Nanobody design against a Micromonosporaceae P-domain protein

The surface covered by this nanobody combines a stretch of β-strands with neighbouring loops that present aromatic, aliphatic and acidic side chains. It belongs to a proprotein convertase P-domain-containing protein from Micromonosporaceae, and the sequence shown may be a single domain of that protein. All structures and outcomes here are computed, and none has been measured experimentally.

Target sequence: MTIATSASTPAGTYPVTVTGTGTSGTRSASYTLTVIDGPGGCSGSNGGDVPIQDVGPAALSTITIVGCDRAPSTSTKVAVTIVHSFRGDLLLDLVAPDGTAYRLKAASPYDSADNVNSTYTVNVSGESANGNWKLRAQDLFAQDTGYINTWTLTL

Starting nanobody (VHH): QVQLVESGGGLVQAGGSLRLSCAASGFTYEIIVMYWYRQAPGKEREWVAAILPENGYTRYADSVKGRFTISRDNAKNTVYLQMNSLKPEDTAVYYCNVGYLVGGEVQYGYWGQGTQVTVSA

Backbone model:
Amino acid sequence: MTIATSASTPAGTYPVTVTGTGTSGTRSASYTLTVIDGPGGCSGSNGGDVPIQDVGPAALSTITIVGCDRAPSTSTKVAVTIVHSFRGDLLLDLVAPDGTAYRLKAASPYDSADNVNSTYTVNVSGESANGNWKLRAQDLFAQDTGYINTWTLTL
Amino acid sequence: QVQLVESGGGLVQAGGSLRLSCAASGFTYEIIVMYWYRQAPGKEREWVAAILPENGYTRYADSVKGRFTISRDNAKNTVYLQMNSLKPEDTAVYYCNVGYLVGGEVQYGYWGQGTQVTVSA
């Protein structure tokens, strides 16, 4: 028997129950499925769109890392795609499972390009690898809107 | 006790000028952006201008570009709005607001009382 996951299935541990039903009754077996993005469980991605509000609450997108057997590298990679009409308005952070924020991109009034398509390198080696990591985007100026499209975390 | 105090409003004829001030005090958090907003009677509050204290870069709503100039005095923690070529449709209560960092996230929760600007035809 083959169990498949989609690209949109979040990393994590999922109980899977297989049920067979026949004239003599129902039989079930339980399995544990662990979904890990990337080698060794130290990588993940999230392709779910998250709207970014003008001058409002931060947009948050979560990647859950499970089964990473090491500390994050000193060269952790955060690949980010954000659709936005003025990317210089955006403040981007990687938020570790303990809530510590690491600045990926400062707001830059000199950067009027529309979108973010960038890979950031950040040293988060002092953090625990496993847990909920968040990409946090805030728009500091009004009249430009967008959304987090996708991002990939490689610890 | 965080305070934002606006001043400088008043009555002016169309085509005239006013300069608004907003003094920010009591902030223990880093202020990374300063704003002017306005609210006309019966309308939603709308953004007018913004300035980054770090480098002085400015952004303006289309309705005020070329007529209004935002500036700041970092030593006084004060933001200004020079309003030229005023029109009756600029009549509103003008508010300042700041974006400040708490735990790395920008918060916007402090507003002043506002200052009334009235532009007569």

Numbering is sequential along each chain and follows no antibody scheme. At the start, the binder's CDR1 lies against target Val55 and Leu140, and its CDR2 covers target Phe86, Pro109, Tyr110 and Phe141. CDR3 runs along the strand carrying target Arg136 and Gln138. Each trial is made from, and compared with, the best design so far.

Trial 1, G104L in CDR3, is predicted to boost binding greatly. The glycine offers only a backbone hydrogen bond to target Arg136. Leucine instead bonds through its backbone to target Arg103 and rests against target Asp93, Ala101, Tyr102 and Arg103. The gain probably comes from covering strand surface that glycine leaves bare. This becomes the best design so far.

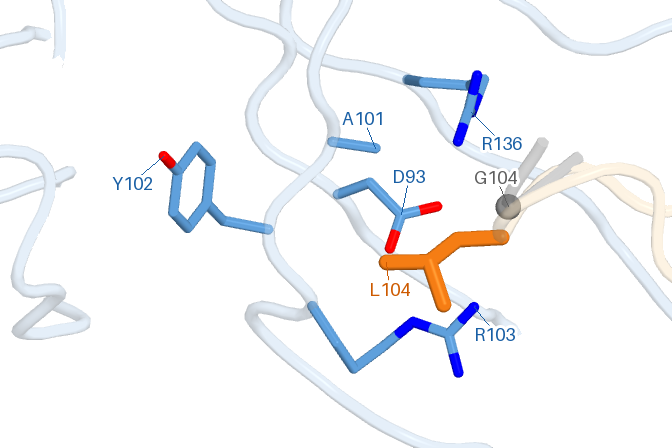
G104L, with the old residue in gray, the new one in orange, and target Asp93, Ala101, Tyr102, Arg103 and Arg136 in blue. In every panel, a dashed line is a polar contact in that particular model; the description keeps to bonds found in a majority of the models.

In trial 2, G103N leaves predicted binding essentially unchanged. Where this CDR3 glycine has no lasting contact, asparagine hydrogen-bonds to the backbone of target Gly99 and uses its own backbone to bond to target Arg136. Binder Leu104 loses touch with target Asp93, which may offset the new bonds. The replacement is not kept.

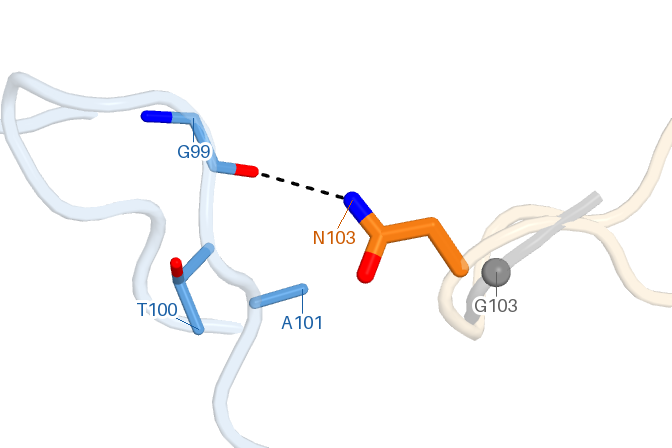
G103N beside target Gly99, Thr100 and Ala101.

Trial 3, L104E+V106F, underperforms badly in silico. No reliable bound arrangement emerges, so only the old contacts are known. Binder Leu104 covers the patch around target Ala101, while binder Val106 bonds through its backbone to target Gln138 and touches Leu140. A charge at the first site or a bulky ring at the second could disrupt CDR3.

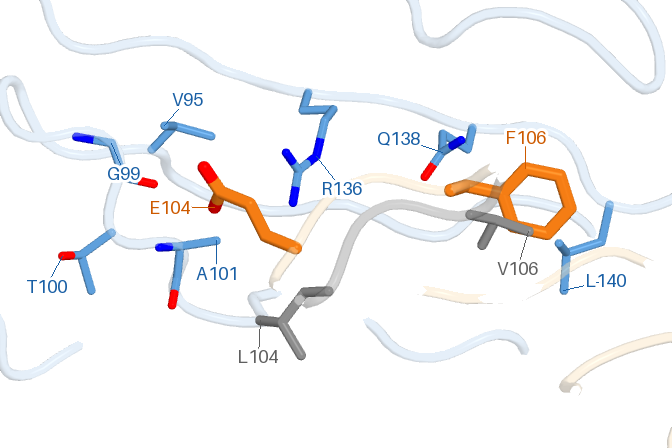
L104E+V106F laid onto the earlier design's pose, near target Ala101, Arg136, Gln138 and Leu140.

Trial 4, R59F in CDR2, is predicted to be strongly deleterious. The arginine lies against target Phe86 and Phe141 and forms salt bridges with target Asp89 and Asp144. The variant cannot be placed with confidence. Phenylalanine might suit the aromatic neighbours, but it cannot pair with the acids, a likely reason for the loss.

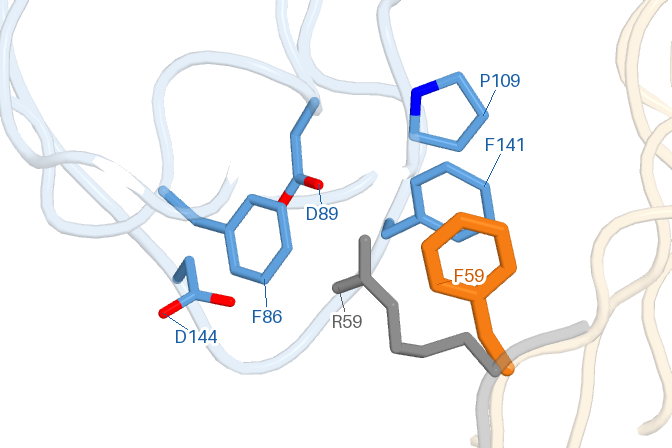
R59F laid onto the earlier design's pose, among target Phe86, Asp89, Phe141 and Asp144.

Trial 5, N55D+G103N, outperforms the best design so far in silico. In CDR2, binder Asn55 only grazes target Pro109, and the aspartate grazes Pro109 and Tyr110. Binder Asn103 again bonds to target Gly99 and Arg136, and binder Leu104 again leaves target Asp93. Since G103N alone is neutral, the gain seems to need N55D, alone or in combination, although its faint contacts do not explain why. Both replacements are carried forward.

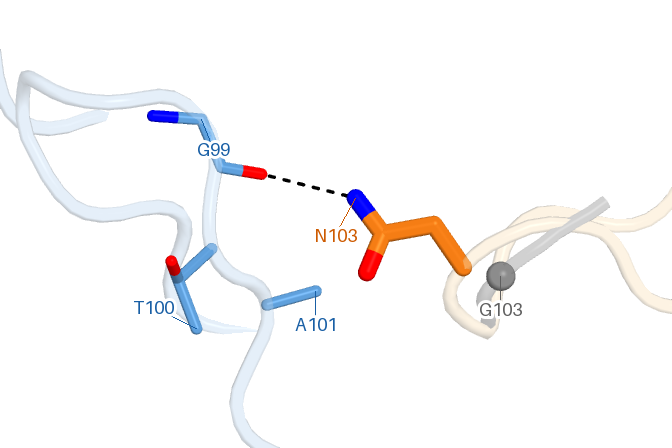
G103N, from trial 5, with target Gly99, Thr100 and Ala101.

With Y57W+L104V in trial 6, predicted binding is sharply reduced. In CDR2, binder Tyr57 hydrogen-bonds to the backbone of target Pro109 and contacts Pro109, Tyr110 and Phe141. Tryptophan reaches target Phe86 and Ser108 but gives up that bond and Tyr110. The shorter Val104 keeps its backbone bond and its contact with target Ala101, but no longer covers Tyr102 and Arg103. Either loss could matter.

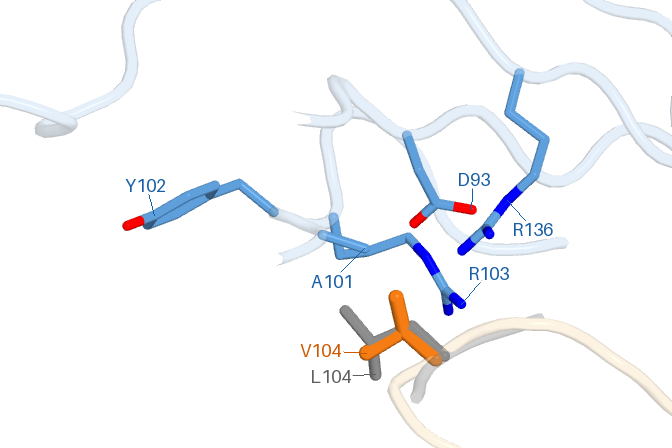
L104V, from trial 6, facing target Ala101, Tyr102 and Arg103.

Trial 7, Y35R+Y57R, is predicted to diminish binding severely. In CDR1, binder Tyr35 touches target Val55 and bonds to the backbone of target Leu140, whereas arginine merely brushes Val55. Binder Arg57 gains a salt bridge to target Asp89 and a bond to the Ser108 backbone, but loses Tyr110, Phe141 and the Pro109 bond. Binder Tyr108 also leaves target Val55 and Gly56. The new charge pair apparently cannot make up for so much lost packing.

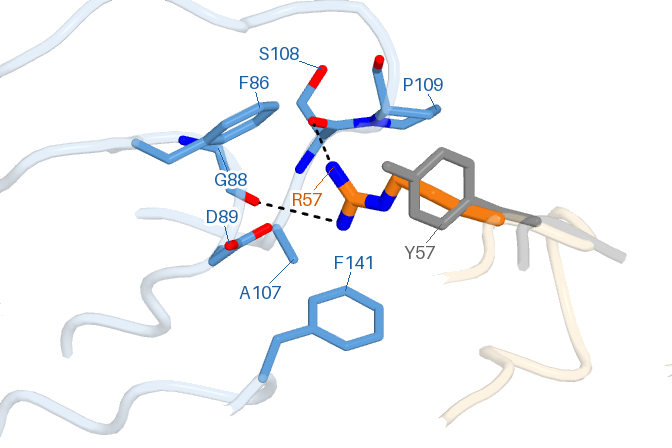
Y57R near target Asp89, Ser108, Pro109 and Phe141.

Trial 8, I32L+Y57G, underperforms in silico. At CDR1 position 32, leucine touches target Leu140 just as isoleucine does. Binder Gly57 hardly reaches target Pro109 and Tyr110. Binder Arg59 takes over the bond to the Pro109 backbone but loses its salt bridge to target Asp144. The missing ring is the likelier cause, though neither replacement is isolated.

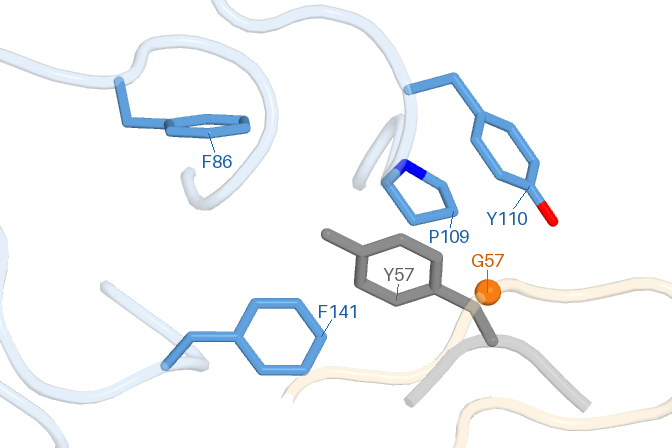
Y57G beside target Pro109, Tyr110 and Phe141.

In trial 9, Y57F+Y108F is predicted to be deleterious. Both binder rings keep their packing, position 57 against target Pro109, Tyr110 and Phe141, and position 108 in CDR3 against target Val55 and Gly56. The hydrogen bond to the Pro109 backbone disappears. This suggests a role for the Tyr57 hydroxyl, although Tyr108 loses its hydroxyl too.

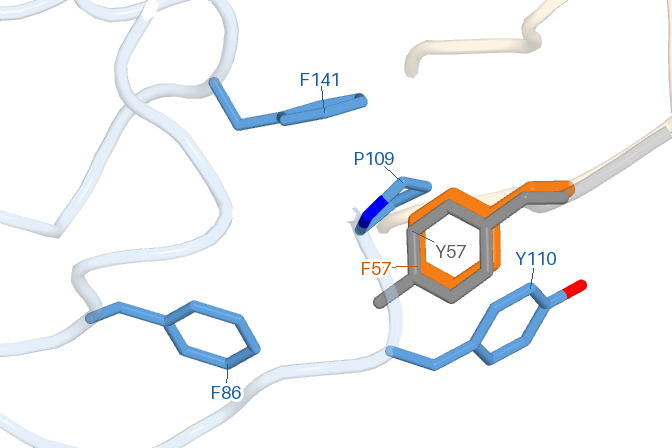
Y57F with target Phe86, Pro109, Tyr110 and Phe141.

Trial 10, A50W+R59W, reduces predicted binding greatly. In CDR2, binder Ala50 touches only target Phe141, and tryptophan adds Pro109 and a bond to the Ala142 backbone. Binder Trp59, however, holds no stable contact, so both salt bridges vanish. Binder Tyr57 also loses its Pro109 bond, and binder Ile32 leaves target Leu140. As in trial 4, an aromatic ring seems a poor substitute for the positive charge, and crowding by Trp50 may add to the cost.

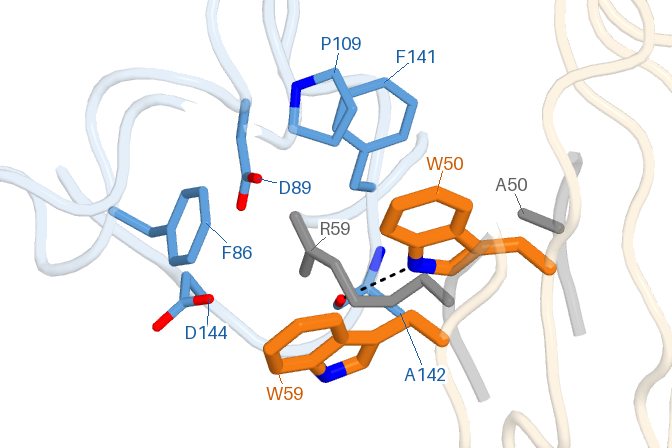
A50W+R59W amid target Phe86, Asp89, Pro109, Phe141, Ala142 and Asp144.

Trial 11, L104V alone, is predicted to be highly deleterious. Valine retains the backbone bond to target Arg103 but none of leucine's packing against target Ala101, Tyr102 and Arg103. Next door, binder Asn103 loses both hydrogen bonds. Leucine's reach appears to steady this part of CDR3, and its loss could be enough to account for trial 6.

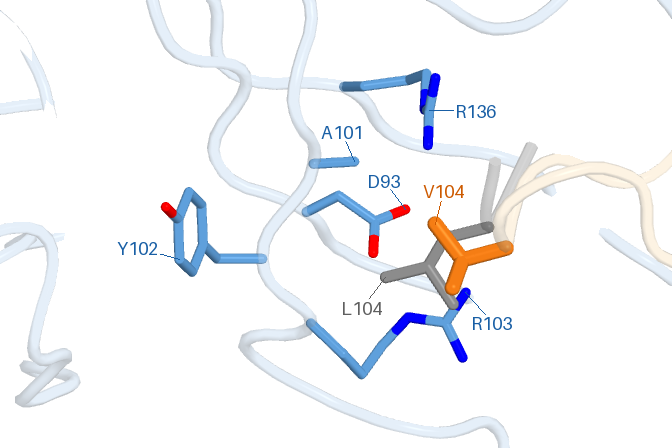
L104V, from trial 11, opposite target Ala101, Tyr102 and Arg103.

For Y35W in trial 12, predicted binding is reduced. Tryptophan preserves the bond to the backbone of target Leu140 but loses target Val55. Binder Ile32 and Val106 both lose their packing against Leu140, suggesting that the larger ring disturbs the hydrophobic cluster around it.

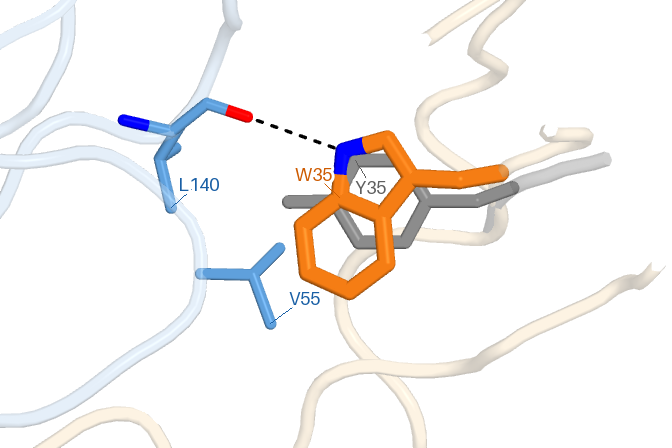
Y35W with target Val55 and Leu140.

Trial 13, Y57N, is predicted to diminish binding substantially. Asparagine still touches target Pro109 and Tyr110 and forms a hydrogen bond to Tyr110, but it loses Phe141 and the Pro109 backbone bond. A small polar group seems unable to span this site as tyrosine does.

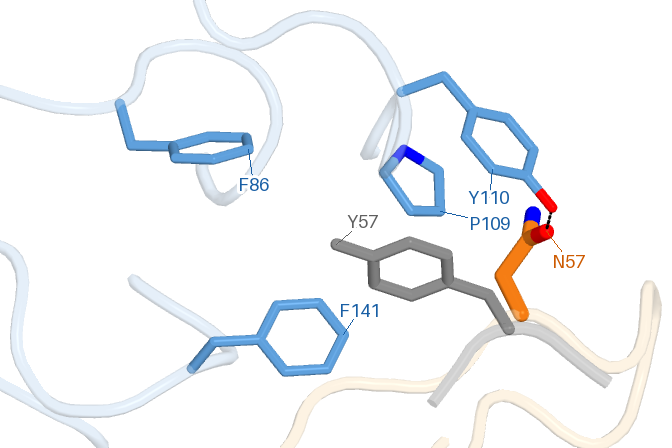
Y57N next to target Pro109, Tyr110 and Phe141.

Trial 14, V33I+Q107L, is predicted to be beneficial. In CDR1, binder Val33 only skims target Leu140, while the longer isoleucine settles against target Phe141. Position 107 in CDR3 has no persistent target contact as either glutamine or leucine. Added hydrophobic packing is a plausible explanation, but an indirect effect of Leu107 cannot be excluded. Both replacements enter the best design so far.

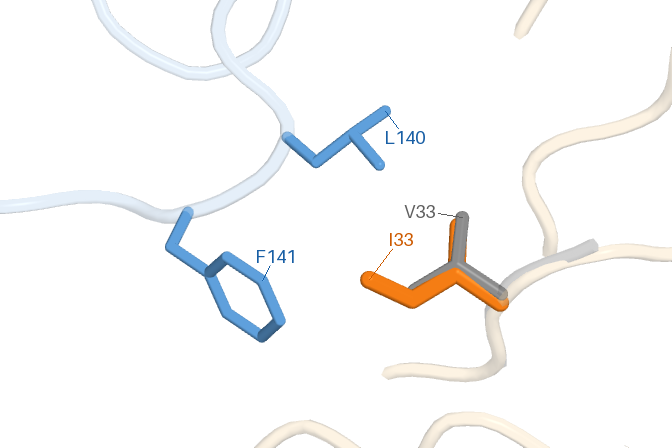
V33I alongside target Leu140 and Phe141.

In trial 15, L104I+Y108M underperforms by a wide margin in silico. Isoleucine keeps leucine's target contacts, yet binder Asn103 loses both hydrogen bonds, as it does with valine in trial 11. Branching close to the backbone may therefore unsettle the loop. Binder Met108 keeps target Val55 but loses Gly56, so it may share the responsibility.

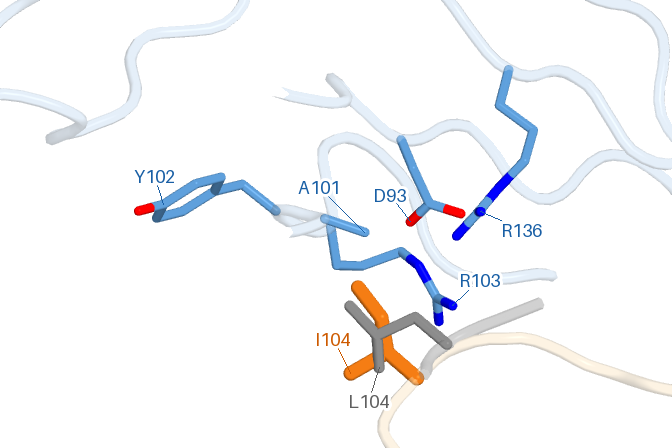
L104I against target Ala101, Tyr102 and Arg103.

Trial 16, I33P+L52F, leaves predicted binding heavily reduced. Before the change, binder Ile33 and Leu52 both touch target Phe141, and Leu52 in CDR2 also meets target Pro109. The variant yields no trustworthy complex. Proline could distort CDR1, or phenylalanine could overfill the space between these target residues.

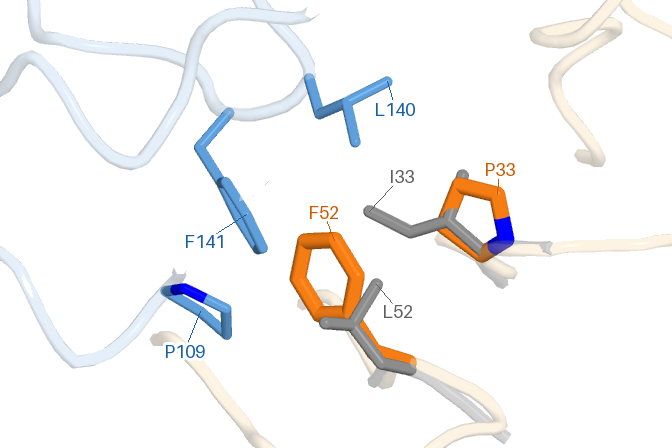
I33P+L52F laid onto the earlier design's pose, near target Pro109, Leu140 and Phe141.

Trial 17, Y57L+Y108K, is predicted to diminish binding markedly. Binder Leu57 keeps target Pro109 and Tyr110 but loses Phe141 and the backbone bond. Binder Lys108 makes no lasting contact where tyrosine covers target Val55 and Gly56, and binder Tyr35 also loses Val55. A flexible, charged side chain probably suits this nonpolar patch poorly, though the two effects cannot be separated.

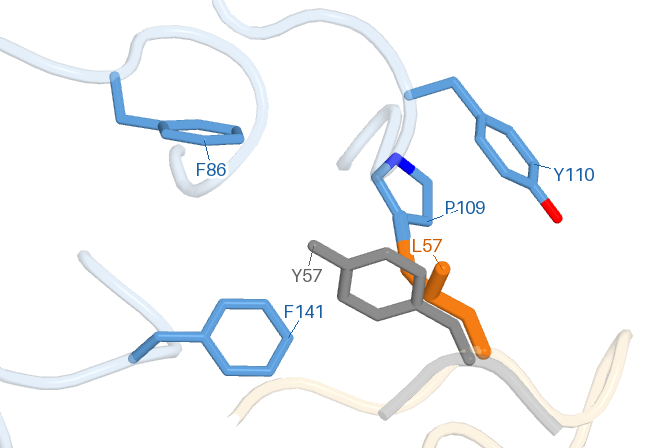
Y57L near target Pro109, Tyr110 and Phe141.

The best design overall comes from trial 14 and carries V33I+N55D+G103N+L104's precursor replacement G104L together with Q107L. It far outperforms the starting nanobody in silico, and its interface is predicted with confidence.

Final sequence: QVQLVESGGGLVQAGGSLRLSCAASGFTYEIIIMYWYRQAPGKEREWVAAILPEDGYTRYADSVKGRFTISRDNAKNTVYLQMNSLKPEDTAVYYCNVGYLVNLEVLYGYWGQGTQVTVSA

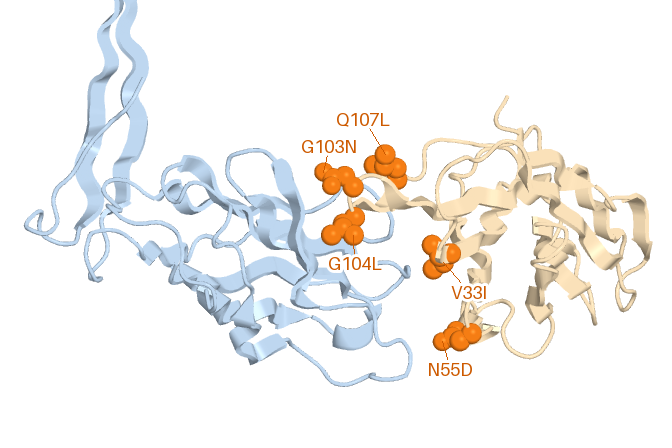
The final complex, with the target in pale blue, the binder in pale orange and side chains that differ from the start as orange spheres.

The predictions favor a binder that surrounds target Leu140 and Phe141 with closely fitted nonpolar side chains, here Ile32, Ile33, Ala50, Leu52 and Val106, with framework Trp47 against target Ala142 and Gln143. They favor arginine at binder position 59 to pair with target Asp89 and Asp144. Tyrosine is preferred at 57 and 35, where it combines packing with bonds to the backbone of target Pro109 and Leu140, respectively. At 104, leucine is the best of the residues tried for covering target Ala101, Tyr102 and Arg103, while binder Asn103, Glu105 and Val106 add polar links to target Gly99, Arg136 and Gln138.

The predictions argue against aromatic residues at binder position 59, glycine or valine at 104, tryptophan at 35 and asparagine at 57. Every other change at 57, and every change to Tyr108 over target Val55 and Gly56, also lowers predicted binding, though only paired replacements support those cautions. Across this surface, new hydrogen bonds or salt bridges do not appear to repay the loss of well-fitted packing.